The target was the tRNA-splicing endonuclease subunit Sen15 domain-containing protein from Tieghemiomyces parasiticus.

Target sequence: METHPLYPDVAACCQTYPANTAALFQVYCDLLLERKWPEVKAVGSARLGRAVVLGRSRDAPETQLIVPINATEDLSAGLLDLIHAEALVHGPAAVCTLAIVGDDLTVLYYRVQAGIGV

Starting minibinder: MIIVVEIGKGKWYRFYFEPTSSSFRFMIILYKKVKELRRESKERGVSDEEVIEEIKELIEELSEEVNQ

The predicted pose of the binder on its target:
């Protein structure tokens, strides 16, 4: 990972938030290299206590918040609320992307939307 | 909650999941089952389109169990 040519793009985030560095890097590379998003940036979130990815796909003008999550993590019930609050700082409300990453670096993406309530 | 999962490259499947407190557990369970299904299907040589349909069925079965 650290010898990869793209590691410098996430290195500061990995030093600040070391818990999910492999998941962060895998998502960063998947969006940038496999999906060829024109804008992909790793940023830290004090609210979430982890590094996340801000990106913009070719198919939409909005910046998206993508949250890398290890499949082995124990996720708190309140984390979704914090993710939605963080997304409001960076772009359109209500749609966030979670990236579940396993130990073989397989990624599954979920878009979650704050419910209408009914 | 409305959740949309990517079941194939560029192919997204929408489903409703309530209550929100269980959402992450469902996502992790679904992740593990999808990963296993994809590995088994690759070993059998099943087409990507057939795998996508199997994933849809899996999601519906899991959603029914969770929403009981």
């Amino acid at each position: 990972m650290e010898t990869h040519p793209l590691y410098p793009d996430v290195a500061a985030c990995c030093q600040t938030y070391p818990a999910n560095t492999a998941a962060l890097f895998q998502v960063y590379c998947d969006l940038l290299l496999e999906r060829k998003w024109p804008e992909v940036k790793a940023v830290g979130s004090a609210r979430l206590g982890r590094a996340v990815v801000l990106g913009r796909s070719r198919d939409a003008p909005e910046t998206q918040l993508i949250v890398p999550i290890n499949a082995t993590e124990d996720l708190s019930a309140g984390l979704l609320d914090l993710i939605h609050a963080e997304a409001l700082v960076h772009g359109p409300a209500a749609v966030c992307t979670l990236a579940i990453v396993g130990d073989d670096l397989t990624v599954l993406y979920y878009r979650v939307q704050a419910g209408i309530g009914v | 909650m409305i959740i949309v999962v990517e079941i194939g490259k560029g192919k997204w499947y929408r489903f409703y999941f309530e209550p929100t407190s269980s959402s992450f557990r469902f996502m992790i369970i679904l992740y593990k089952k999808v990963k296993e299904l994809r590995r088994e299907s690759k070993e059998r040589g099943v087409s990507d389109e057939e795998v996508i349909e199997e994933i849809k069925e899996l999601i519906e079965e899991l959603s029914e169990e969770v929403n009981q």

All structures and binding outcomes here were predicted by computation, and none was measured in an assay.

## Mutant 1: positions 9 and 28

Changing the binder's lysine 9 to arginine and isoleucine 28 to phenylalanine made the predicted binding outlook strongly negative. Lys9 had formed a salt bridge with target Glu34, and Ile28, on the first helix, had rested against target Ala71 and Ile100. The mutant could not be placed reliably, perhaps because the larger ring crowded that patch. The starting sequence remained the working design.

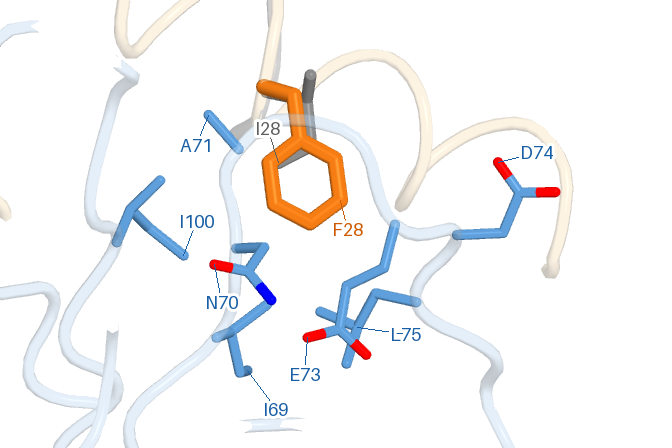
Isoleucine 28 to phenylalanine near target Ala71, Leu75 and Ile100, with the old side chain gray, the new one orange and target residues blue. Only one of the repeated predictions is pictured each time, with dashes for its possible hydrogen bonds; the text goes by what most predictions agree on, which may be fewer bonds.

## Mutant 2: positions 27 and 35

Relative to the working design, methionine 27 to tryptophan with lysine 35 to arginine weakened the predicted association. On the first helix, Met27 had touched target Leu98 and Tyr110, while Lys35 had paired with target Asp103 and Asp104. Arginine preserved the charge, so tryptophan's bulk seemed the likelier problem, but there was no dependable complex to inspect.

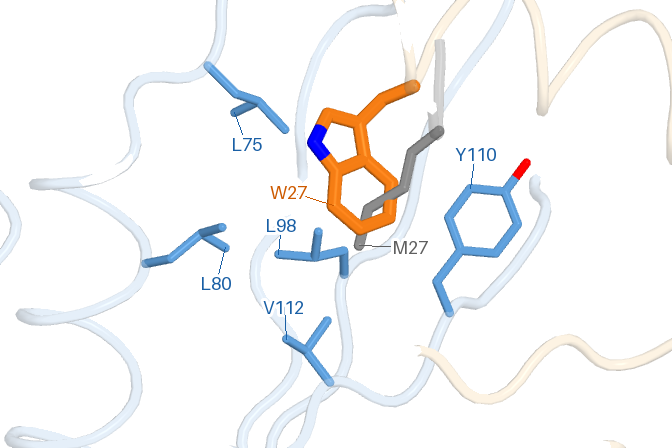
Methionine 27 to tryptophan beside target Leu98, Tyr110 and Val112.

## Mutant 3: positions 3, 30 and 32

For isoleucine 3 to methionine, leucine 30 to serine and lysine 32 to glutamate, the computed verdict was a large loss. Ile3 on the first strand and Leu30 on the first helix had both leaned on target Tyr110, whereas Lys32 had no consistent partner. The binding arrangement became uncertain, possibly through poorer hydrophobic cover of that ring.

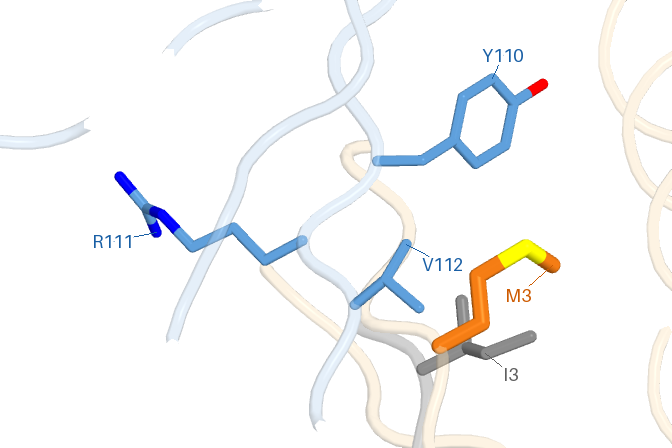
Isoleucine 3 to methionine alongside target Tyr110, Arg111 and Val112.

## Mutant 4: positions 6 and 31

Glutamate 6 to glycine with tyrosine 31 to tryptophan gave a sharply negative predicted outlook. Glu6 had made a salt bridge to target Arg35 and a backbone hydrogen bond to target Tyr109. Tyr31 had nestled among target Ala71, Ile100 and Leu108, hydrogen bonding to the backbone of Gly102 and Thr106. No clear placement emerged, and either mutation could have been responsible.

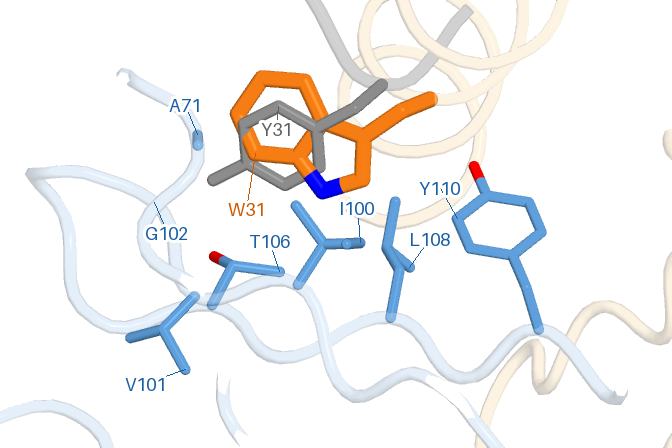
Tyrosine 31 to tryptophan among target Ile100, Gly102, Thr106 and Leu108.

## Mutant 5: positions 1, 2 and 30

Methionine 1 to leucine, isoleucine 2 to leucine and leucine 30 to serine weakened the modelled association relative to the working design. Met1 had contacted target Val112, Ile2 had only grazed that strand, and Leu30 had met target Tyr110. The new contacts were unresolved. Small, polar serine was the sharpest chemical change, though it was not tested alone.

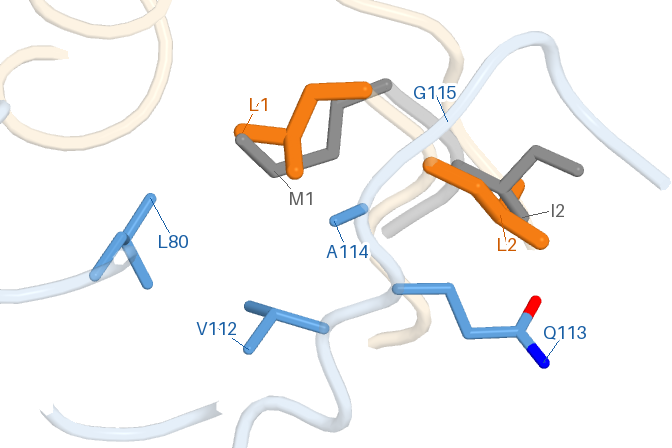
Methionine 1 and isoleucine 2, each changed to leucine, near target Leu80, Val112 and Gln113.

## Mutant 6: positions 6, 24 and 27

Glutamate 6 to aspartate, phenylalanine 24 to arginine and methionine 27 to glutamate were judged a heavy predicted loss. The binder's Phe24 had sat among target Leu75, Leu79, Leu80 and Leu98, with Met27 nearby. No credible complex resulted. Burying charges against leucines was probably costly, and the shorter Asp6 may have struggled to reach target Arg35.

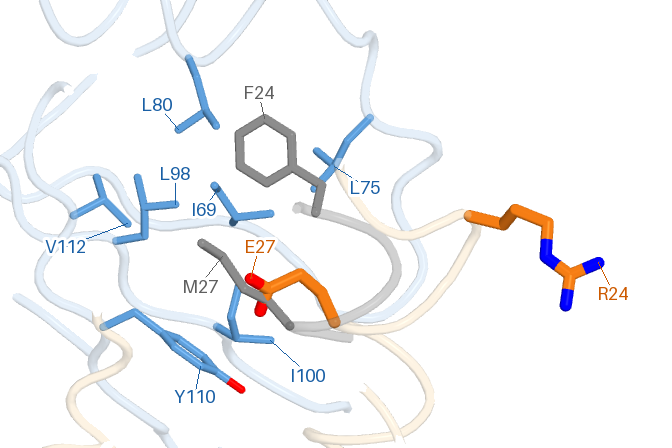
Phenylalanine 24 to arginine and methionine 27 to glutamate, overlaid on the earlier pose near target Leu75, Leu80, Leu98 and Tyr110.

## Mutant 7: position 6

The predicted outlook for glutamate 6 to threonine was strongly negative. This single mutation on the first strand left the binder without a trustworthy placement. Threonine generally suits strands and can make the same backbone bond to target Tyr109, so losing the charge pair with target Arg35 was the more plausible cause.

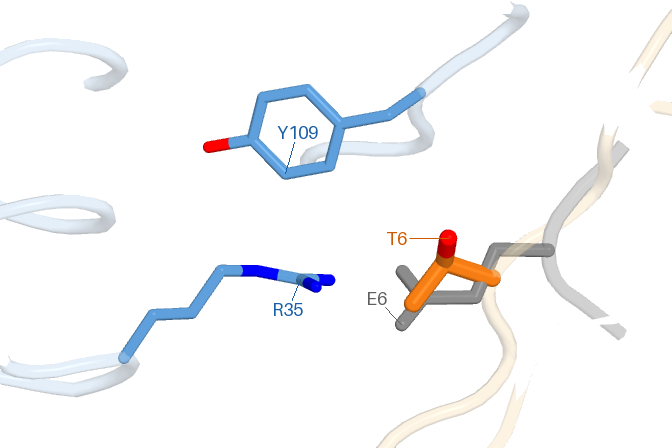
Glutamate 6 to threonine beside target Arg35 and Tyr109.

## Mutant 8: positions 4, 27 and 54

Against the working design, valine 4 to glutamate, methionine 27 to leucine and glutamate 54 to leucine strengthened the predicted association. Glu4 kept the backbone hydrogen bond to target Arg111 and added a salt bridge to it. Leu27 stayed against target Tyr110 but gave up Leu98, and position 54, on the second helix, had no lasting target contact in either form.

Elsewhere, binder Trp12 and Tyr31 gained contacts with target Tyr110, while binder Met1 left target Val112. The new salt bridge may have reinforced the strand pairing, although no mutation was isolated. All three entered the working design.

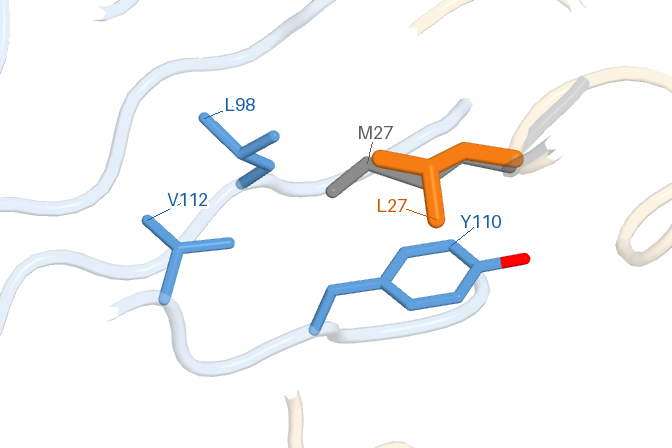
Methionine 27 to leucine near target Leu98, Tyr110 and Val112.

## Mutant 9: positions 30 and 35

The computed verdict on leucine 30 to methionine with lysine 35 to arginine was a gain. Met30 lay against target Tyr110 as leucine had. Lys35 had by now been bridging only to target Asp104, whereas Arg35 engaged both Asp103 and Asp104. Its broad guanidinium group plausibly suited this acidic loop, but methionine may also have contributed. Both mutations were carried forward.

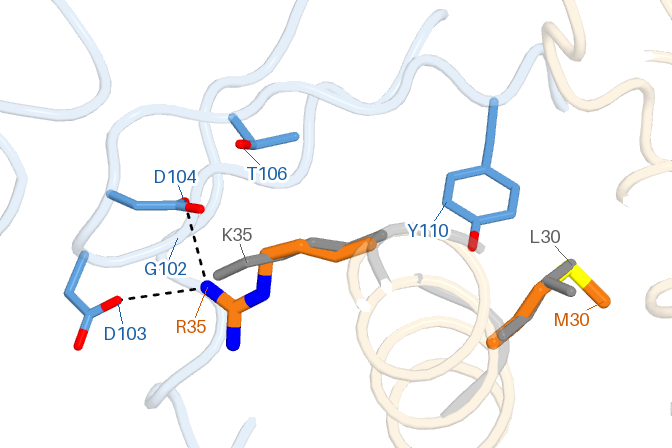
Leucine 30 to methionine and lysine 35 to arginine with target Asp103, Asp104, Thr106 and Tyr110.

## Mutant 10: position 2

Isoleucine 2 to arginine had an essentially neutral predicted outlook. The backbone hydrogen bond to target Gln113 persisted, and another hydrogen bond replaced the packing against that residue. Binder Phe15 also reached target Tyr110. The exchange appeared roughly even, and the mutation was not kept.

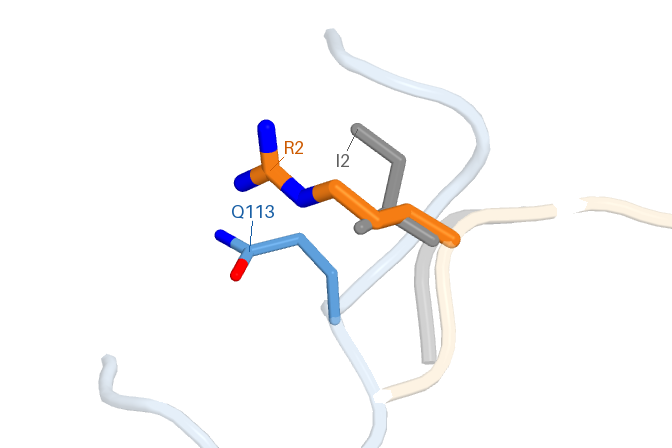
Isoleucine 2 to arginine next to target Gln113.

## Mutant 11: positions 2 and 9

Isoleucine 2 to arginine with lysine 9 to arginine left the modelled association about level with the working design. This time Arg2 lost the bond to target Gln113 and merely skimmed the surface. In the binder's loop, Lys9 had only brushed target Glu34, and Arg9 settled against target Arg35. Neither side chain seemed decisive, and neither was adopted.

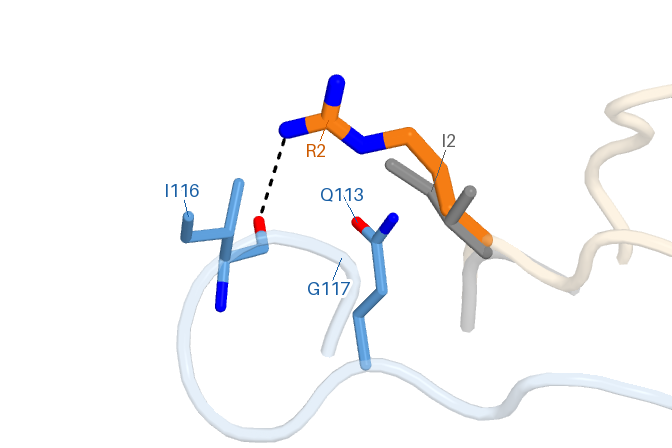
Isoleucine 2 to arginine near target Gln113, Ile116 and Gly117.

## Mutant 12: position 9

Lysine 9 to arginine alone received a computed verdict of about neutral. Arg9 again lay against target Arg35, bringing like charges close, so repulsion may have offset the added contact. The working design kept lysine.

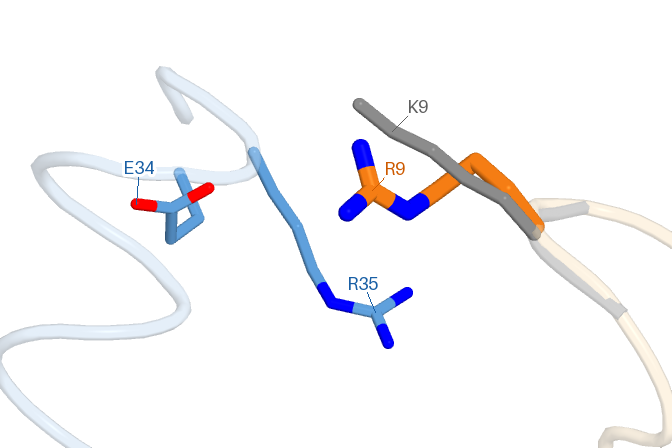
Lysine 9 to arginine beside target Glu34 and Arg35.

## Mutant 13: position 31

For tyrosine 31 to alanine, the predicted outlook was strongly negative. Alanine still touched target Ile100 and Leu108 but lost Ala71 and the hydrogen bonds to the Gly102 and Thr106 backbone. Binder Arg35 also parted from target Asp103, and new contacts elsewhere did not compensate. Tyrosine apparently both filled this site and anchored its polar edge.

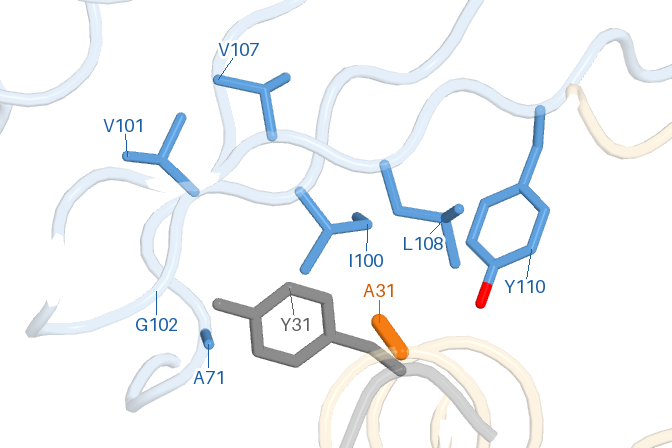
Tyrosine 31 to alanine among target Ala71, Ile100, Gly102 and Leu108.

## Mutant 14: positions 4 and 31

Compared with the working design, glutamate 4 to leucine with tyrosine 31 to isoleucine greatly weakened the predicted association. The complex was too uncertain to read. Chemically, leucine could not form the salt bridge to target Arg111, and isoleucine lacked tyrosine's reach and hydroxyl, suggesting that hydrophobicity alone was insufficient at one or both sites.

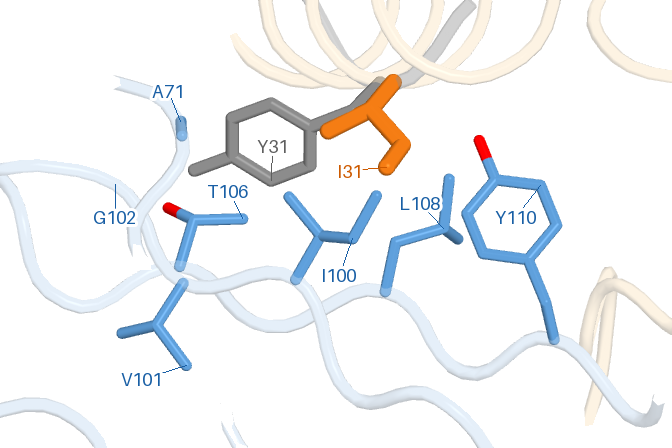
Tyrosine 31 to isoleucine, overlaid on the earlier pose near target Ile100, Gly102, Thr106 and Leu108.

## Mutant 15: positions 6 and 24

Glutamate 6 to arginine with phenylalanine 24 to tyrosine drew a computed verdict of a large loss. No convincing placement was found. In the previous arrangement, Arg6 would have faced the like charge of target Arg35, and Tyr24 would have brought a hydroxyl to the target's leucine cluster. Either could have been unfavorable.

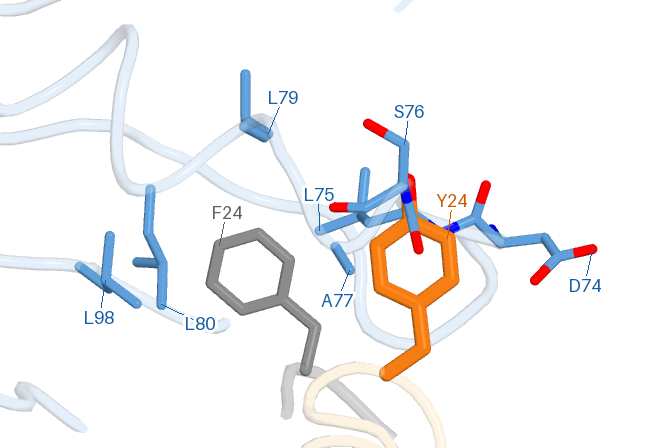
Phenylalanine 24 to tyrosine, overlaid on the earlier pose among target Leu75, Leu79, Leu80 and Leu98.

## Mutant 16: positions 3, 12 and 24

Isoleucine 3 to aspartate, tryptophan 12 to arginine and phenylalanine 24 to isoleucine made the predicted outlook far worse. Ile3 had covered target Tyr110 and Val112, and Trp12, on the second strand, had lain over target Tyr109 and Arg111. The mutant's position was unresolved. Two charges in place of hydrophobic groups, and a smaller side chain in the leucine cluster, offered several possible causes.

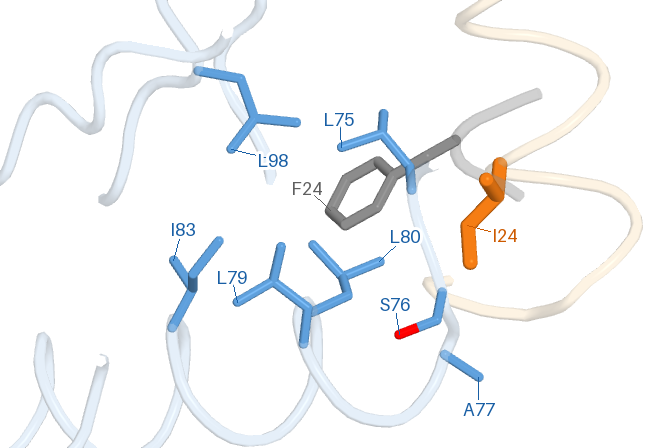
Phenylalanine 24 to isoleucine among target Leu75, Leu79, Leu80 and Leu98.

## Mutant 17: position 23

Relative to the working design, serine 23 to valine strengthened the predicted association. Serine, on the first helix, had made no regular contact, while valine lightly touched target Ala77 and Leu80. Binder Phe24 additionally reached target Ile69, and binder Tyr31 traded packing on target Thr106 for another hydrogen bond. Valine may have extended the hydrophobic patch, though such faint contact only partly explained the gain. The mutation was kept.

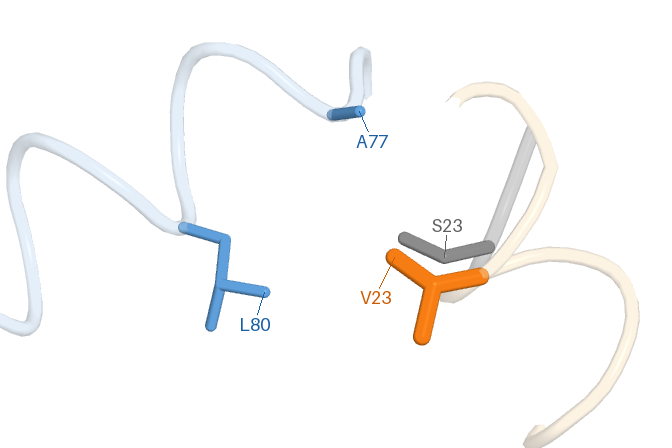
Serine 23 to valine near target Ala77 and Leu80.

## Mutant 18: position 31 with Val23

Tyrosine 31 to alanine was scored on the updated working design, and the predicted verdict was a loss. Alanine again forfeited target Ala71 and the bonds to Gly102 and Thr106, and binder Arg35 again released target Asp103. The drop was less severe than before, for reasons the contacts did not settle.

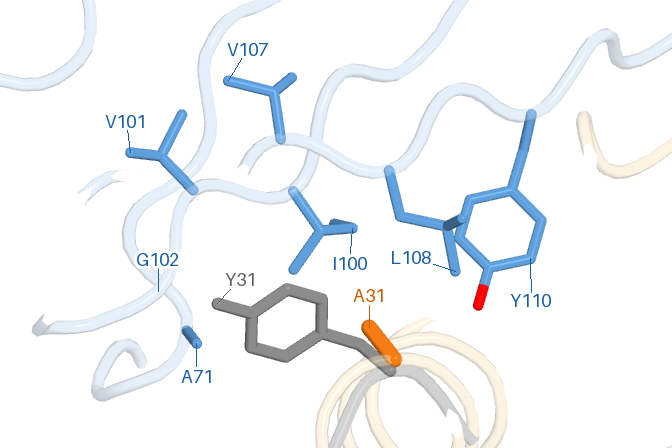
Tyrosine 31 to alanine beside target Ala71, Ile100, Gly102 and Leu108.

## The resulting design

Mutant 17 was the best overall, predicted to bind far better than the start and with a confidently modelled interface. It carried valine 4 to glutamate, serine 23 to valine, methionine 27 to leucine, leucine 30 to methionine, lysine 35 to arginine and glutamate 54 to leucine.

Final sequence: MIIEVEIGKGKWYRFYFEPTSSVFRFLIIMYKKVRELRRESKERGVSDEEVIELIKELIEELSEEVNQ

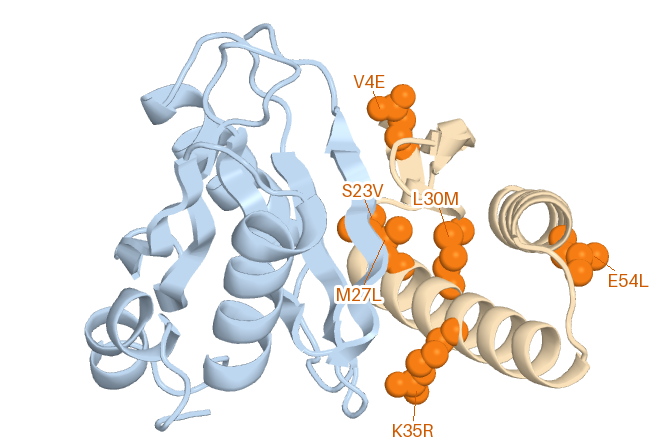
The whole final complex, with the target pale blue, the binder pale orange and side chains that differ from the start as orange spheres.

## What the target wanted

The predictions favored a binder strand paired with the target's backbone at Tyr109, Arg111 and Gln113, with glutamates at binder positions 4 and 6 facing target Arg111 and Arg35, respectively. Hydrophobic binder residues at 3, 5, 12, 27 and 30 surrounded target Tyr110.

On the binder's first helix, they favored Phe24 in the target's leucine cluster with Val23 at its edge, Ile28 against target Ala71 and Ile100, Tyr31 for both ring packing and hydrogen bonding, and Arg35 at the acidic loop. Single mutations supported Glu6, Val23 and Tyr31, while the other preferences rested on contacts and combined mutations. Positions 2 and 9 tolerated arginine without benefit.

The clearest things to avoid were removing the acid at binder position 6 and truncating Tyr31. With less certainty, the predictions also disfavored replacing Phe24, adding bulky aromatics at 27 or 28, and putting charged or small polar side chains on the hydrophobic face.